Antibody substitutions against an Xre-family prophage protein

The target is an Xre-family prophage protein from Lactiplantibacillus plantarum, or possibly one domain of it: MAKNTAMIIAENIRIQMAINNIHVTDMANNIGISRNTITNLKSGRMKMIQIRTLENVANYFEITVGELVTEHHLGVS

The starting antibody Fv, numbered sequentially along each chain, is: VH: EVQLVESGGGLVQPGGSLRLSCAASGFTFDGYAMSWVRQAPGKGLEWVSVIYVGGNTYYADSVKGRFTISRHNSKNTLYLQMNSLRAEDTAVYYCARTRFSFHVWGQGTTVTVSS VL: DIVMTQSPSFLSASVGDRVTITCRASQGIIIKQLAWYQQKPGKAPKLLIYATSNLESGVPSRFSGSGSGTEFTLTISSLQPEDFATYYCQQGNIGKSWTFGQGTKLEIK

Backbone model:
């Protein structure tokens, strides 16, 4: 069954942080959101996410919002 | 069309001050980190400073304590306040949209520090 | 800071030649950190390749990049007249610093 959107975003954020060696404190400070917000994003427990936050996260990782919200296929990071 | 246009360069004496501006258009300015990168005459490229969306700033060691990067998001403008200028600060200064790399560059503004 | 060292610093080549420029980092970097730029006299640098091997939009396919760890290369498979320029590698360490190689000037033979 398809994962819900929050879990897809969470997985993609965890992947991007690992691939790029990005840590929670740096990400929080550079995007301008709390460490708790990042932790909740990574866990898939966010009820709501502002579109601006998604845009800022995607830009930080050098991916599109579309890539951030899309489930990965067969070994694609 | 994405554009960055620098201004404010000129001739200044050692110890003087100068403020550079960079006008951005064609993209959502407040969604991107922005940098200044400089190039001394006949020399290579040197990153100077970055400001992130959240307001965090980072500086090259050669300019720490003398230069201040800032932005005015509603005016789509990036600034570099340069104080205590030295001859080695003479360069063309570029503003650049910043990720891991510099995807968009302005055409530069020239700062000359000379007696 | 991560020091980026290019070789050669100067290269003379003919139209049609295959050219390789090497960039060495003073410590290992990840592939996303590495980029290549072209700069012509009096012009701003132009991004050619980001994340080691990805061509920036509008860059001809004769340009390619590869490498990992501390060793990275830019290759031009068949030089064109418009490719004579200075080339820079660059590493980007998010939240710390960006450093450039010293440049490779590519001139017509």
């Amino acid at each position: 069954m398809a994962k819900n959107t929050a879990m897809i975003i969470a997985e993609n954020i965890r992947i991007q942080m690992a691939i790029n060696n990005i840590h929670v404190t740096d990400m929080a400070n550079n995007i301008g959101i709390s460490r708790n917000t990042i932790t909740n994003l990574k866990s898939g427990r966010m009820k709501m996410i502002q579109i601006r936050t998604l845009e800022n996260v995607a830009n930080y990782f050098e991916i599109t919002v579309g890539e951030l919200v899309t489930e990965h296929h067969l070994g694609v990071s | 069309e994405v554009q960055l246009v620098e201004s404010g360069g000129g001739l200044v004496q050692p110890g003087g001050s100068l403020r550079l501006s960079c006008a951005a258009s064609g993209f959502t300015f407040d969604g991107y980190a922005m940098s200044w990168v400089r190039q001394a005459p006949g020399k290579g490229l040197e990153w100077v400073s970055v400001i992130y969306v959240g307001g965090n700033t980072y500086y090259a060691d050669s300019v720490k304590g003398r230069f201040t990067i800032s932005r005015h998001n509603s005016k789509n403008t990036l600034y570099l306040q340069m104080n205590s200028l030295r001859a080695e600060d003479t360069a063309v200064y570029y503003c650049a949209r910043t990720r891991f790399s510099f995807h968009v560059w302005g055409q530069g503004t020239t700062v000359t520090v000379s007696s | 800071d991560i020091v980026m060292t290019q070789s050669p610093s100067f290269l003379s080549a003919s139209v049609g030649d295959r050219v390789t420029i090497t960039c060495r980092a003073s410590q290992g970097i990840i592939i996303k950190q590495l980029a290549w730029y072209q700069q012509k006299p009096g012009k701003a640098p132009k991004l050619l390749i980001y994340a080691t091997s990805n061509l920036e939009s509008g860059v001809p396919s004769r340009f390619s990049g590869s490498g990992s760890g501390t060793e990275f290369t830019l290759t031009i498979s068949s030089l064109q007249p418009e490719d004579f320029a200075t080339y820079y590698c660059q590493q980007g360490n998010i939240g710390k610093s960006w450093t450039f190689g010293q440049g490779t000037k590519l001139e017509i033979k």

All structures and binding effects here are computed predictions, not measurements.

Heavy-chain Tyr32, in CDR-H1, rests against target Asn59, and Tyr52, in CDR-H2, against target Asn30 and Tyr60. Is heavy-chain Y32K/Y52F an upgrade on the starting design?

No, a predicted downgrade. The mutant has no reliable placement on the target. Trading a ring for flexible, charged lysine may hurt, as may losing the Tyr52 hydroxyl, but the two cannot be separated.

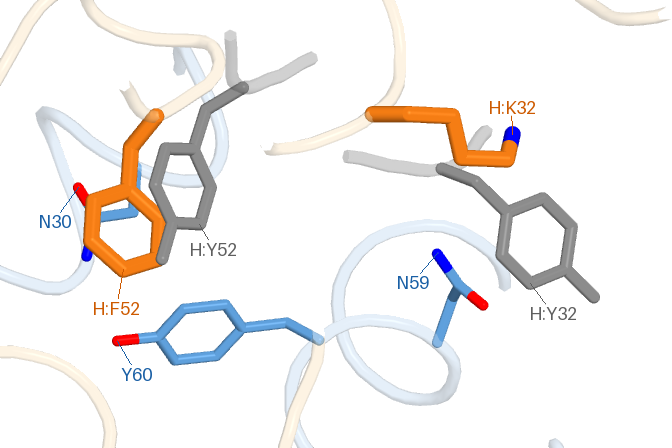
Heavy-chain Y32K/Y52F near target Asn30, Asn59 and Tyr60, with old side chains gray, new ones orange and target residues blue. These views use one predicted model apiece and draw its polar contacts as dashes; the text counts only contacts that most of the models share.

Heavy-chain Phe100, in CDR-H3, lies against target Asn20 and Glu62 and hydrogen-bonds to Glu62 through its backbone. Should I expect heavy-chain Y32F/F100L, which also alters the ring beside target Asn59, to boost binding?

No, expect about the same. Phe32 still meets Asn59, while Leu100 keeps only the backbone bond. New contacts may compensate, including heavy-chain Ser101 bonding to target Glu62 and light-chain Ile94 touching target Ile22.

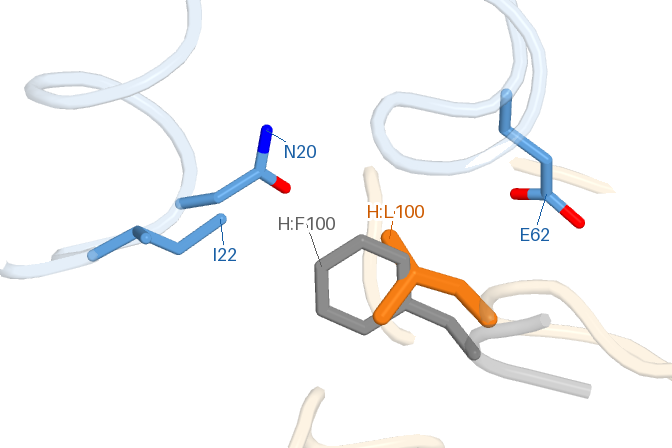
Heavy-chain F100L with target Asn20, Ile22 and Glu62.

Gain, loss or no change from heavy-chain Y52H/F100V, which shrinks the ring against target Asn30 and Tyr60 and replaces the one against Asn20 and Glu62?

Little predicted change. His52 reaches Asn30 but not Tyr60, and Val100 holds Glu62 but not Asn20. Light-chain Ile94 switches from Tyr60 to Asn20, perhaps covering for the smaller side chain. Position 100 seems tolerant of other hydrophobic residues.

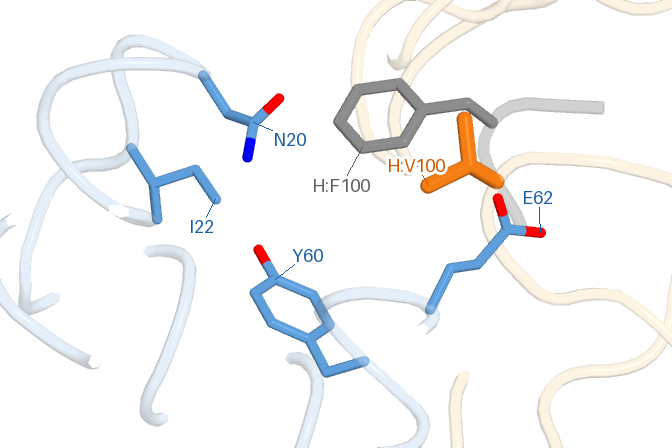
Heavy-chain F100V with target Asn20, Ile22, Tyr60 and Glu62.

Light-chain Lys32, in CDR-L1, hydrogen-bonds to target Gln16 and the backbone of Phe61. Is light-chain K32D an upgrade when paired with heavy-chain Y52E, at the contact with target Asn30 and Tyr60?

No, it is modelled as a downgrade, with no trustworthy binding arrangement. Aspartate cannot donate hydrogen bonds as lysine does, and glutamate lacks tyrosine's flat face, so either could be responsible.

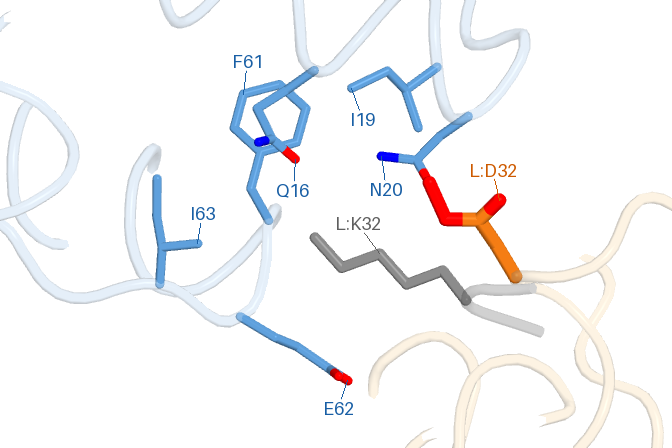
Light-chain K32D with target Gln16, Ile19, Asn20, Phe61 and Glu62.

Heavy-chain Asp30, in CDR-H1, forms a salt bridge with target Arg52, and heavy-chain Gly54, in CDR-H2, bonds backbone to backbone with target Asn30. Should I expect heavy-chain D30Y/G54F to boost binding?

No, expect a decline. Where this mutant would sit is uncertain. Tyrosine cannot make the salt bridge, and a bulky ring may crowd the close backbone approach that glycine allows.

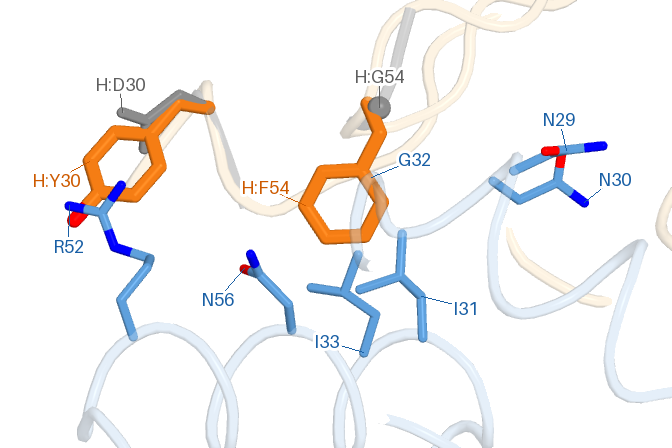
Heavy-chain D30Y/G54F, overlaid on the earlier design's pose, with target Asn29, Asn30, Ile31 and Arg52.

In CDR-H2, heavy-chain Asn56 touches target Asn29 and hydrogen-bonds to Asn30, where heavy-chain Tyr52 also rests alongside target Tyr60. Gain, loss or no change from heavy-chain Y52I/N56S?

A predicted loss, and no convincing complex emerges. Both side chains become shorter, which may leave target Asn30 with too little support.

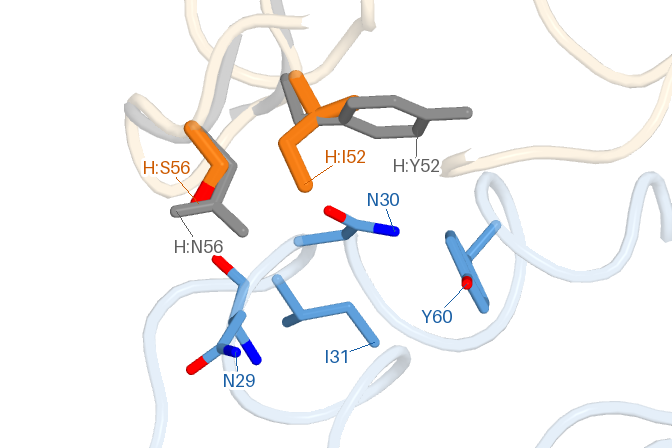
Heavy-chain Y52I/N56S, overlaid on the earlier design's pose, with target Asn29, Asn30, Ile31 and Tyr60.

Heavy-chain His103, in CDR-H3, only grazes target Glu62, while light-chain Ile30, in CDR-L1, leans on target Asn20. Is heavy-chain H103R with light-chain I30A an upgrade?

No, more of a sidegrade in the prediction. Arg103 finds no lasting partner, and Ala30 just brushes target Ile19 and Asn20. Neither original side chain appears essential here, and the starting design remains the best design so far.

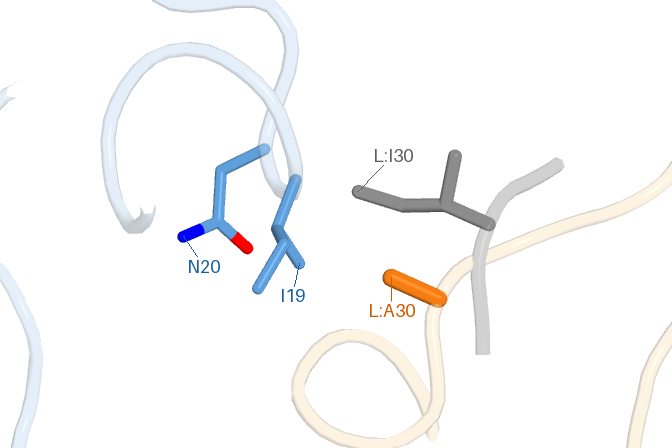
Light-chain I30A with target Ile19 and Asn20.

Heavy-chain Gly31, in CDR-H1, hydrogen-bonds through its backbone to target Asn59, as heavy-chain Gly54 does to target Asn30. Should I expect heavy-chain G31H/G54Q to boost binding?

No, a decline is likely. The model cannot place this mutant with confidence. Glycine permits tight approaches and unusual backbone angles, and a side chain at either position might disturb them.

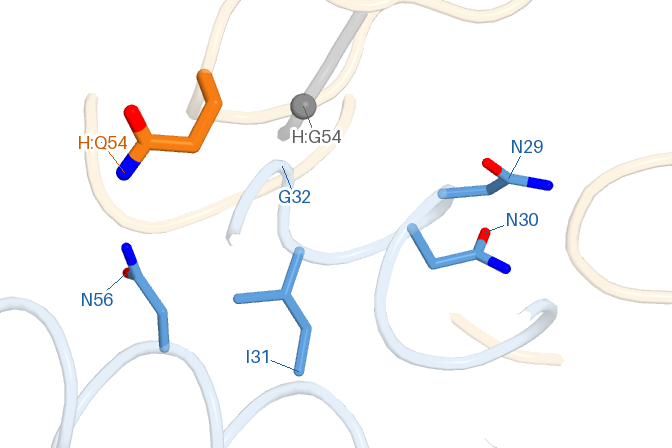
Heavy-chain G54Q with target Asn29, Asn30, Ile31, Gly32 and Asn56.

Heavy-chain Arg99, in CDR-H3, hydrogen-bonds to target Asn59 and lies along Glu62, and light-chain Ile30 touches target Asn20. Gain, loss or no change from heavy-chain R99G with light-chain I30N?

A large predicted gain, so both substitutions carry forward as the best design so far. Gly99 hardly meets Glu62, but heavy-chain Ser101 now hydrogen-bonds to it through both backbone and side chain. Light-chain Asn30 settles against target Ile19, while light-chain Lys32 loses its bond to Gln16. Removing the long arginine may let CDR-H3 fit better around the loop bearing Glu62, though neither substitution can be credited alone.

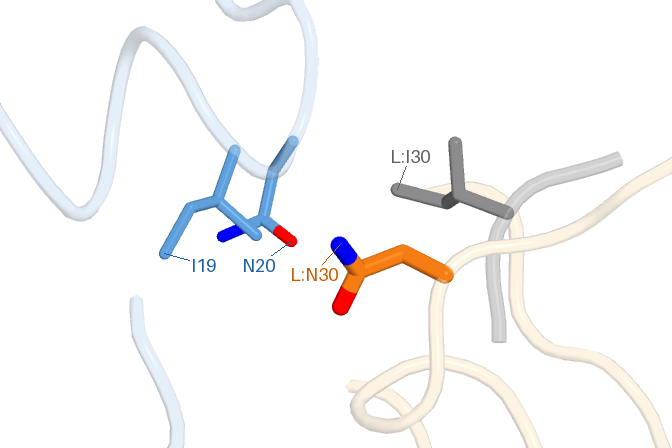
Light-chain I30N with target Ile19 and Asn20.

Heavy-chain His103 now touches and hydrogen-bonds to target Glu62, and heavy-chain Tyr52 still spans target Asn30 and Tyr60. Is heavy-chain Y52V/H103F an upgrade?

No, a steep predicted downgrade from the best design so far, with no dependable pose. Valine is probably too short to fill in for tyrosine, and phenylalanine's ring cannot supply histidine's hydrogen bond.

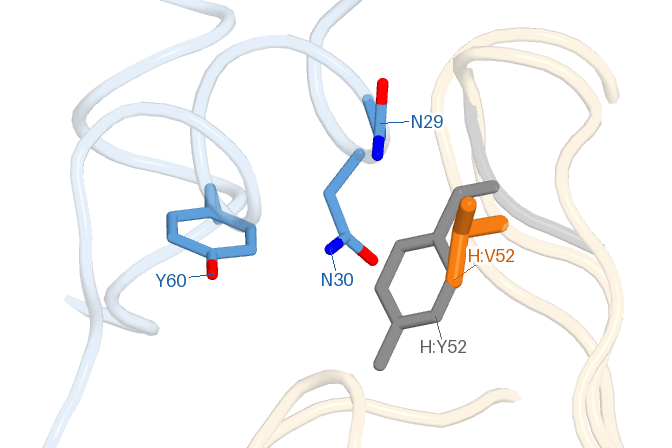
Heavy-chain Y52V with target Asn29, Asn30 and Tyr60.

Heavy-chain Tyr32 now hydrogen-bonds to target Asn59 as well as resting on it, while heavy-chain Gly99 skims target Glu62. Should I expect heavy-chain Y32E/G99L to boost binding?

No, expect weaker binding. Glu32 keeps a bond to Asn59 without the ring's packing, and Leu99 presses on Asn59 and Glu62. Yet heavy-chain Gly31 and Ser101 lose their backbone bonds to those same residues. Refilling position 99 may push the loops out of place, although Glu32 could share the blame.

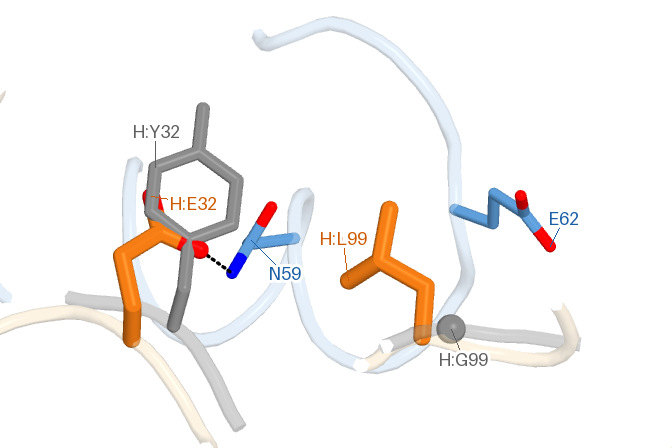
Heavy-chain Y32E/G99L with target Asn59 and Glu62.

Gain, loss or no change from heavy-chain Y52Q/S101N, which replaces the ring against target Asn30 and Tyr60 and the serine bonded to target Glu62?

A large computed loss. Gln52 touches only Asn30, and heavy-chain Asn56 and Tyr58 lose their hydrogen bonds to that residue. Asn101 scarcely reaches Glu62. Two polar anchors seem to loosen together, despite both new residues being good hydrogen bonders.

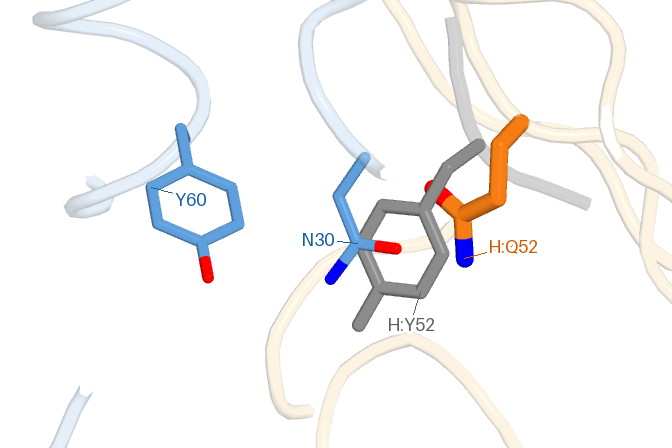
Heavy-chain Y52Q with target Asn30 and Tyr60.

Light-chain Lys32 retains its bond to the backbone of target Phe61, and heavy-chain His103 holds target Glu62. Is heavy-chain H103R with light-chain K32F an upgrade?

Yes, a predicted upgrade, and both substitutions join the best design so far. Phe32 lies against target Gln16 and Ile19, and light-chain Asn30 gains a hydrogen bond to target Asn20. Arg103 makes only faint contact with Glu62. A ring covering this partly hydrophobic helix face is the likelier explanation, but it is not tested alone.

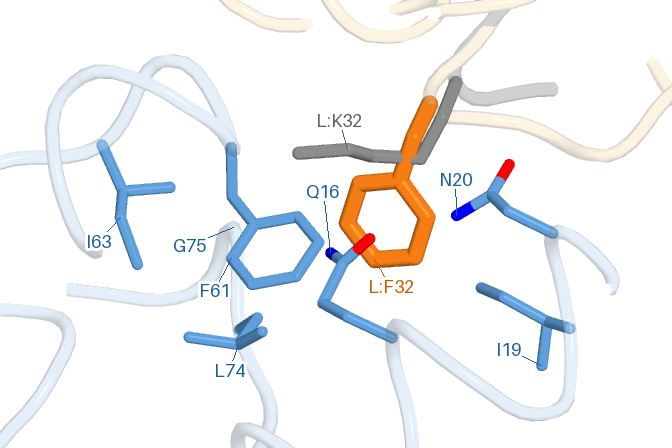
Light-chain K32F with target Gln16, Ile19, Asn20 and Phe61.

Heavy-chain Tyr32 touches and bonds to target Asn59, and light-chain Phe32 covers target Gln16 and Ile19. Should I expect heavy-chain Y32F with light-chain F32V to boost binding?

No, expect a sharp decline. Heavy-chain Phe32 keeps the packing but loses the hydrogen bond, and light-chain Val32 reaches only Ile19. Y32F was tolerated earlier, which points toward the valine, but Tyr32 had no such bond to lose then, so both may matter.

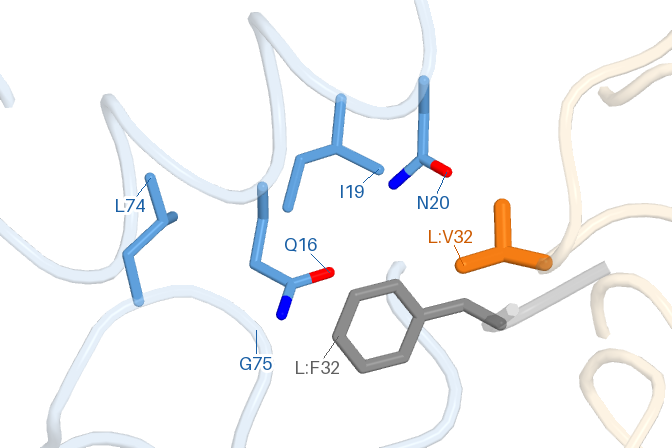
Light-chain F32V with target Gln16, Ile19 and Asn20.

Gain, loss or no change from heavy-chain G31L with light-chain F32R, replacing the glycine bonded to target Asn59 and the ring against target Gln16 and Ile19?

A predicted loss. Leu31 touches target Arg52, Glu55 and Asn56 but gives up the backbone bond. Arg32 bonds to Gln16 and the Phe61 backbone, as the original lysine did, while heavy-chain Ser101 lets go of target Glu62. The new contacts apparently fail to repay those lost.

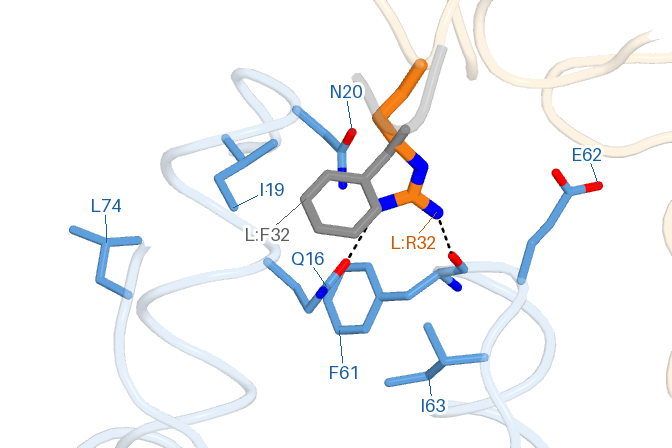
Light-chain F32R with target Gln16, Ile19, Asn20, Phe61 and Glu62.

Light-chain Gln33, in CDR-L1, just grazes target Asn20, next to light-chain Phe32 on target Gln16 and Ile19. Is light-chain F32R/Q33R an upgrade?

No, a large predicted downgrade. Arg32 bonds to Gln16 and Asn20 and touches Ile19, and Arg33 bonds to the Asn20 backbone. Elsewhere, heavy-chain Tyr52 and Val53 lose contact with target Tyr60 and Ile31, respectively. The arginines may tilt the antibody, but the local contacts alone do not explain the drop.

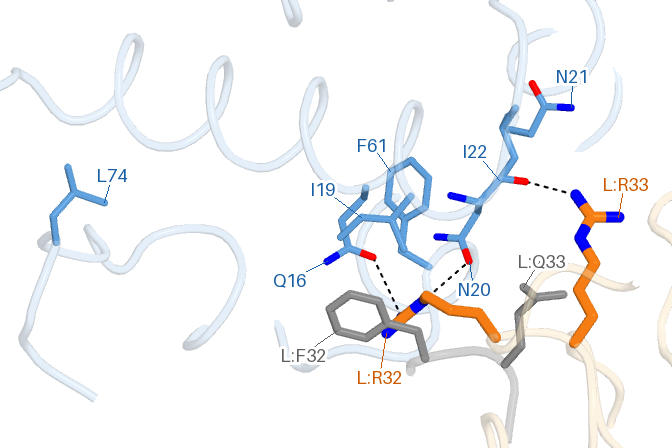
Light-chain F32R/Q33R with target Gln16, Ile19, Asn20, Asn21 and Ile22.

The best design overall carries heavy-chain R99G/H103R and light-chain I30N/K32F. It is predicted to bind far better than the start, with moderate confidence in its interface: VH: EVQLVESGGGLVQPGGSLRLSCAASGFTFDGYAMSWVRQAPGKGLEWVSVIYVGGNTYYADSVKGRFTISRHNSKNTLYLQMNSLRAEDTAVYYCARTGFSFRVWGQGTTVTVSS VL: DIVMTQSPSFLSASVGDRVTITCRASQGINIFQLAWYQQKPGKAPKLLIYATSNLESGVPSRFSGSGSGTEFTLTISSLQPEDFATYYCQQGNIGKSWTFGQGTKLEIK

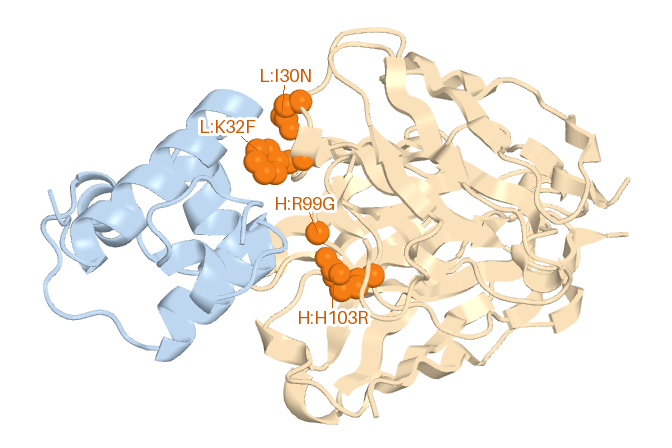
The whole final complex, with the target pale blue, the binder pale orange and side chains that differ from the start as orange spheres.

What does this target want from a binder? The predictions favor a close fit to its largely polar helices and the Glu62 loop, though substitutions came in pairs and individual preferences are inferred. Around target Asn30, they favor heavy-chain Tyr52, the backbones of Val53 and Gly54, and hydrogen bonds from Asn56 and Tyr58. Only histidine, another aromatic, replaces Tyr52 without a predicted cost. Heavy-chain Asp30 supplies a negative charge for target Arg52, Gly31 and Tyr32 hold target Asn59, and light-chain Ile94 rests on target Tyr60.

Near target Glu62, the predictions favor glycine at heavy-chain 99, a hydrophobic residue at 100 and a small hydrogen bonder, serine, at 101. Along target Gln16, Ile19 and Asn20, they favor a short amide at light-chain 30 and an aromatic ring at light-chain 32. They argue against enlarging heavy-chain Gly31, Gly54 or Gly99, giving up the ring at heavy-chain 52, or exchanging light-chain Phe32 for a small or charged residue, even one that adds hydrogen bonds.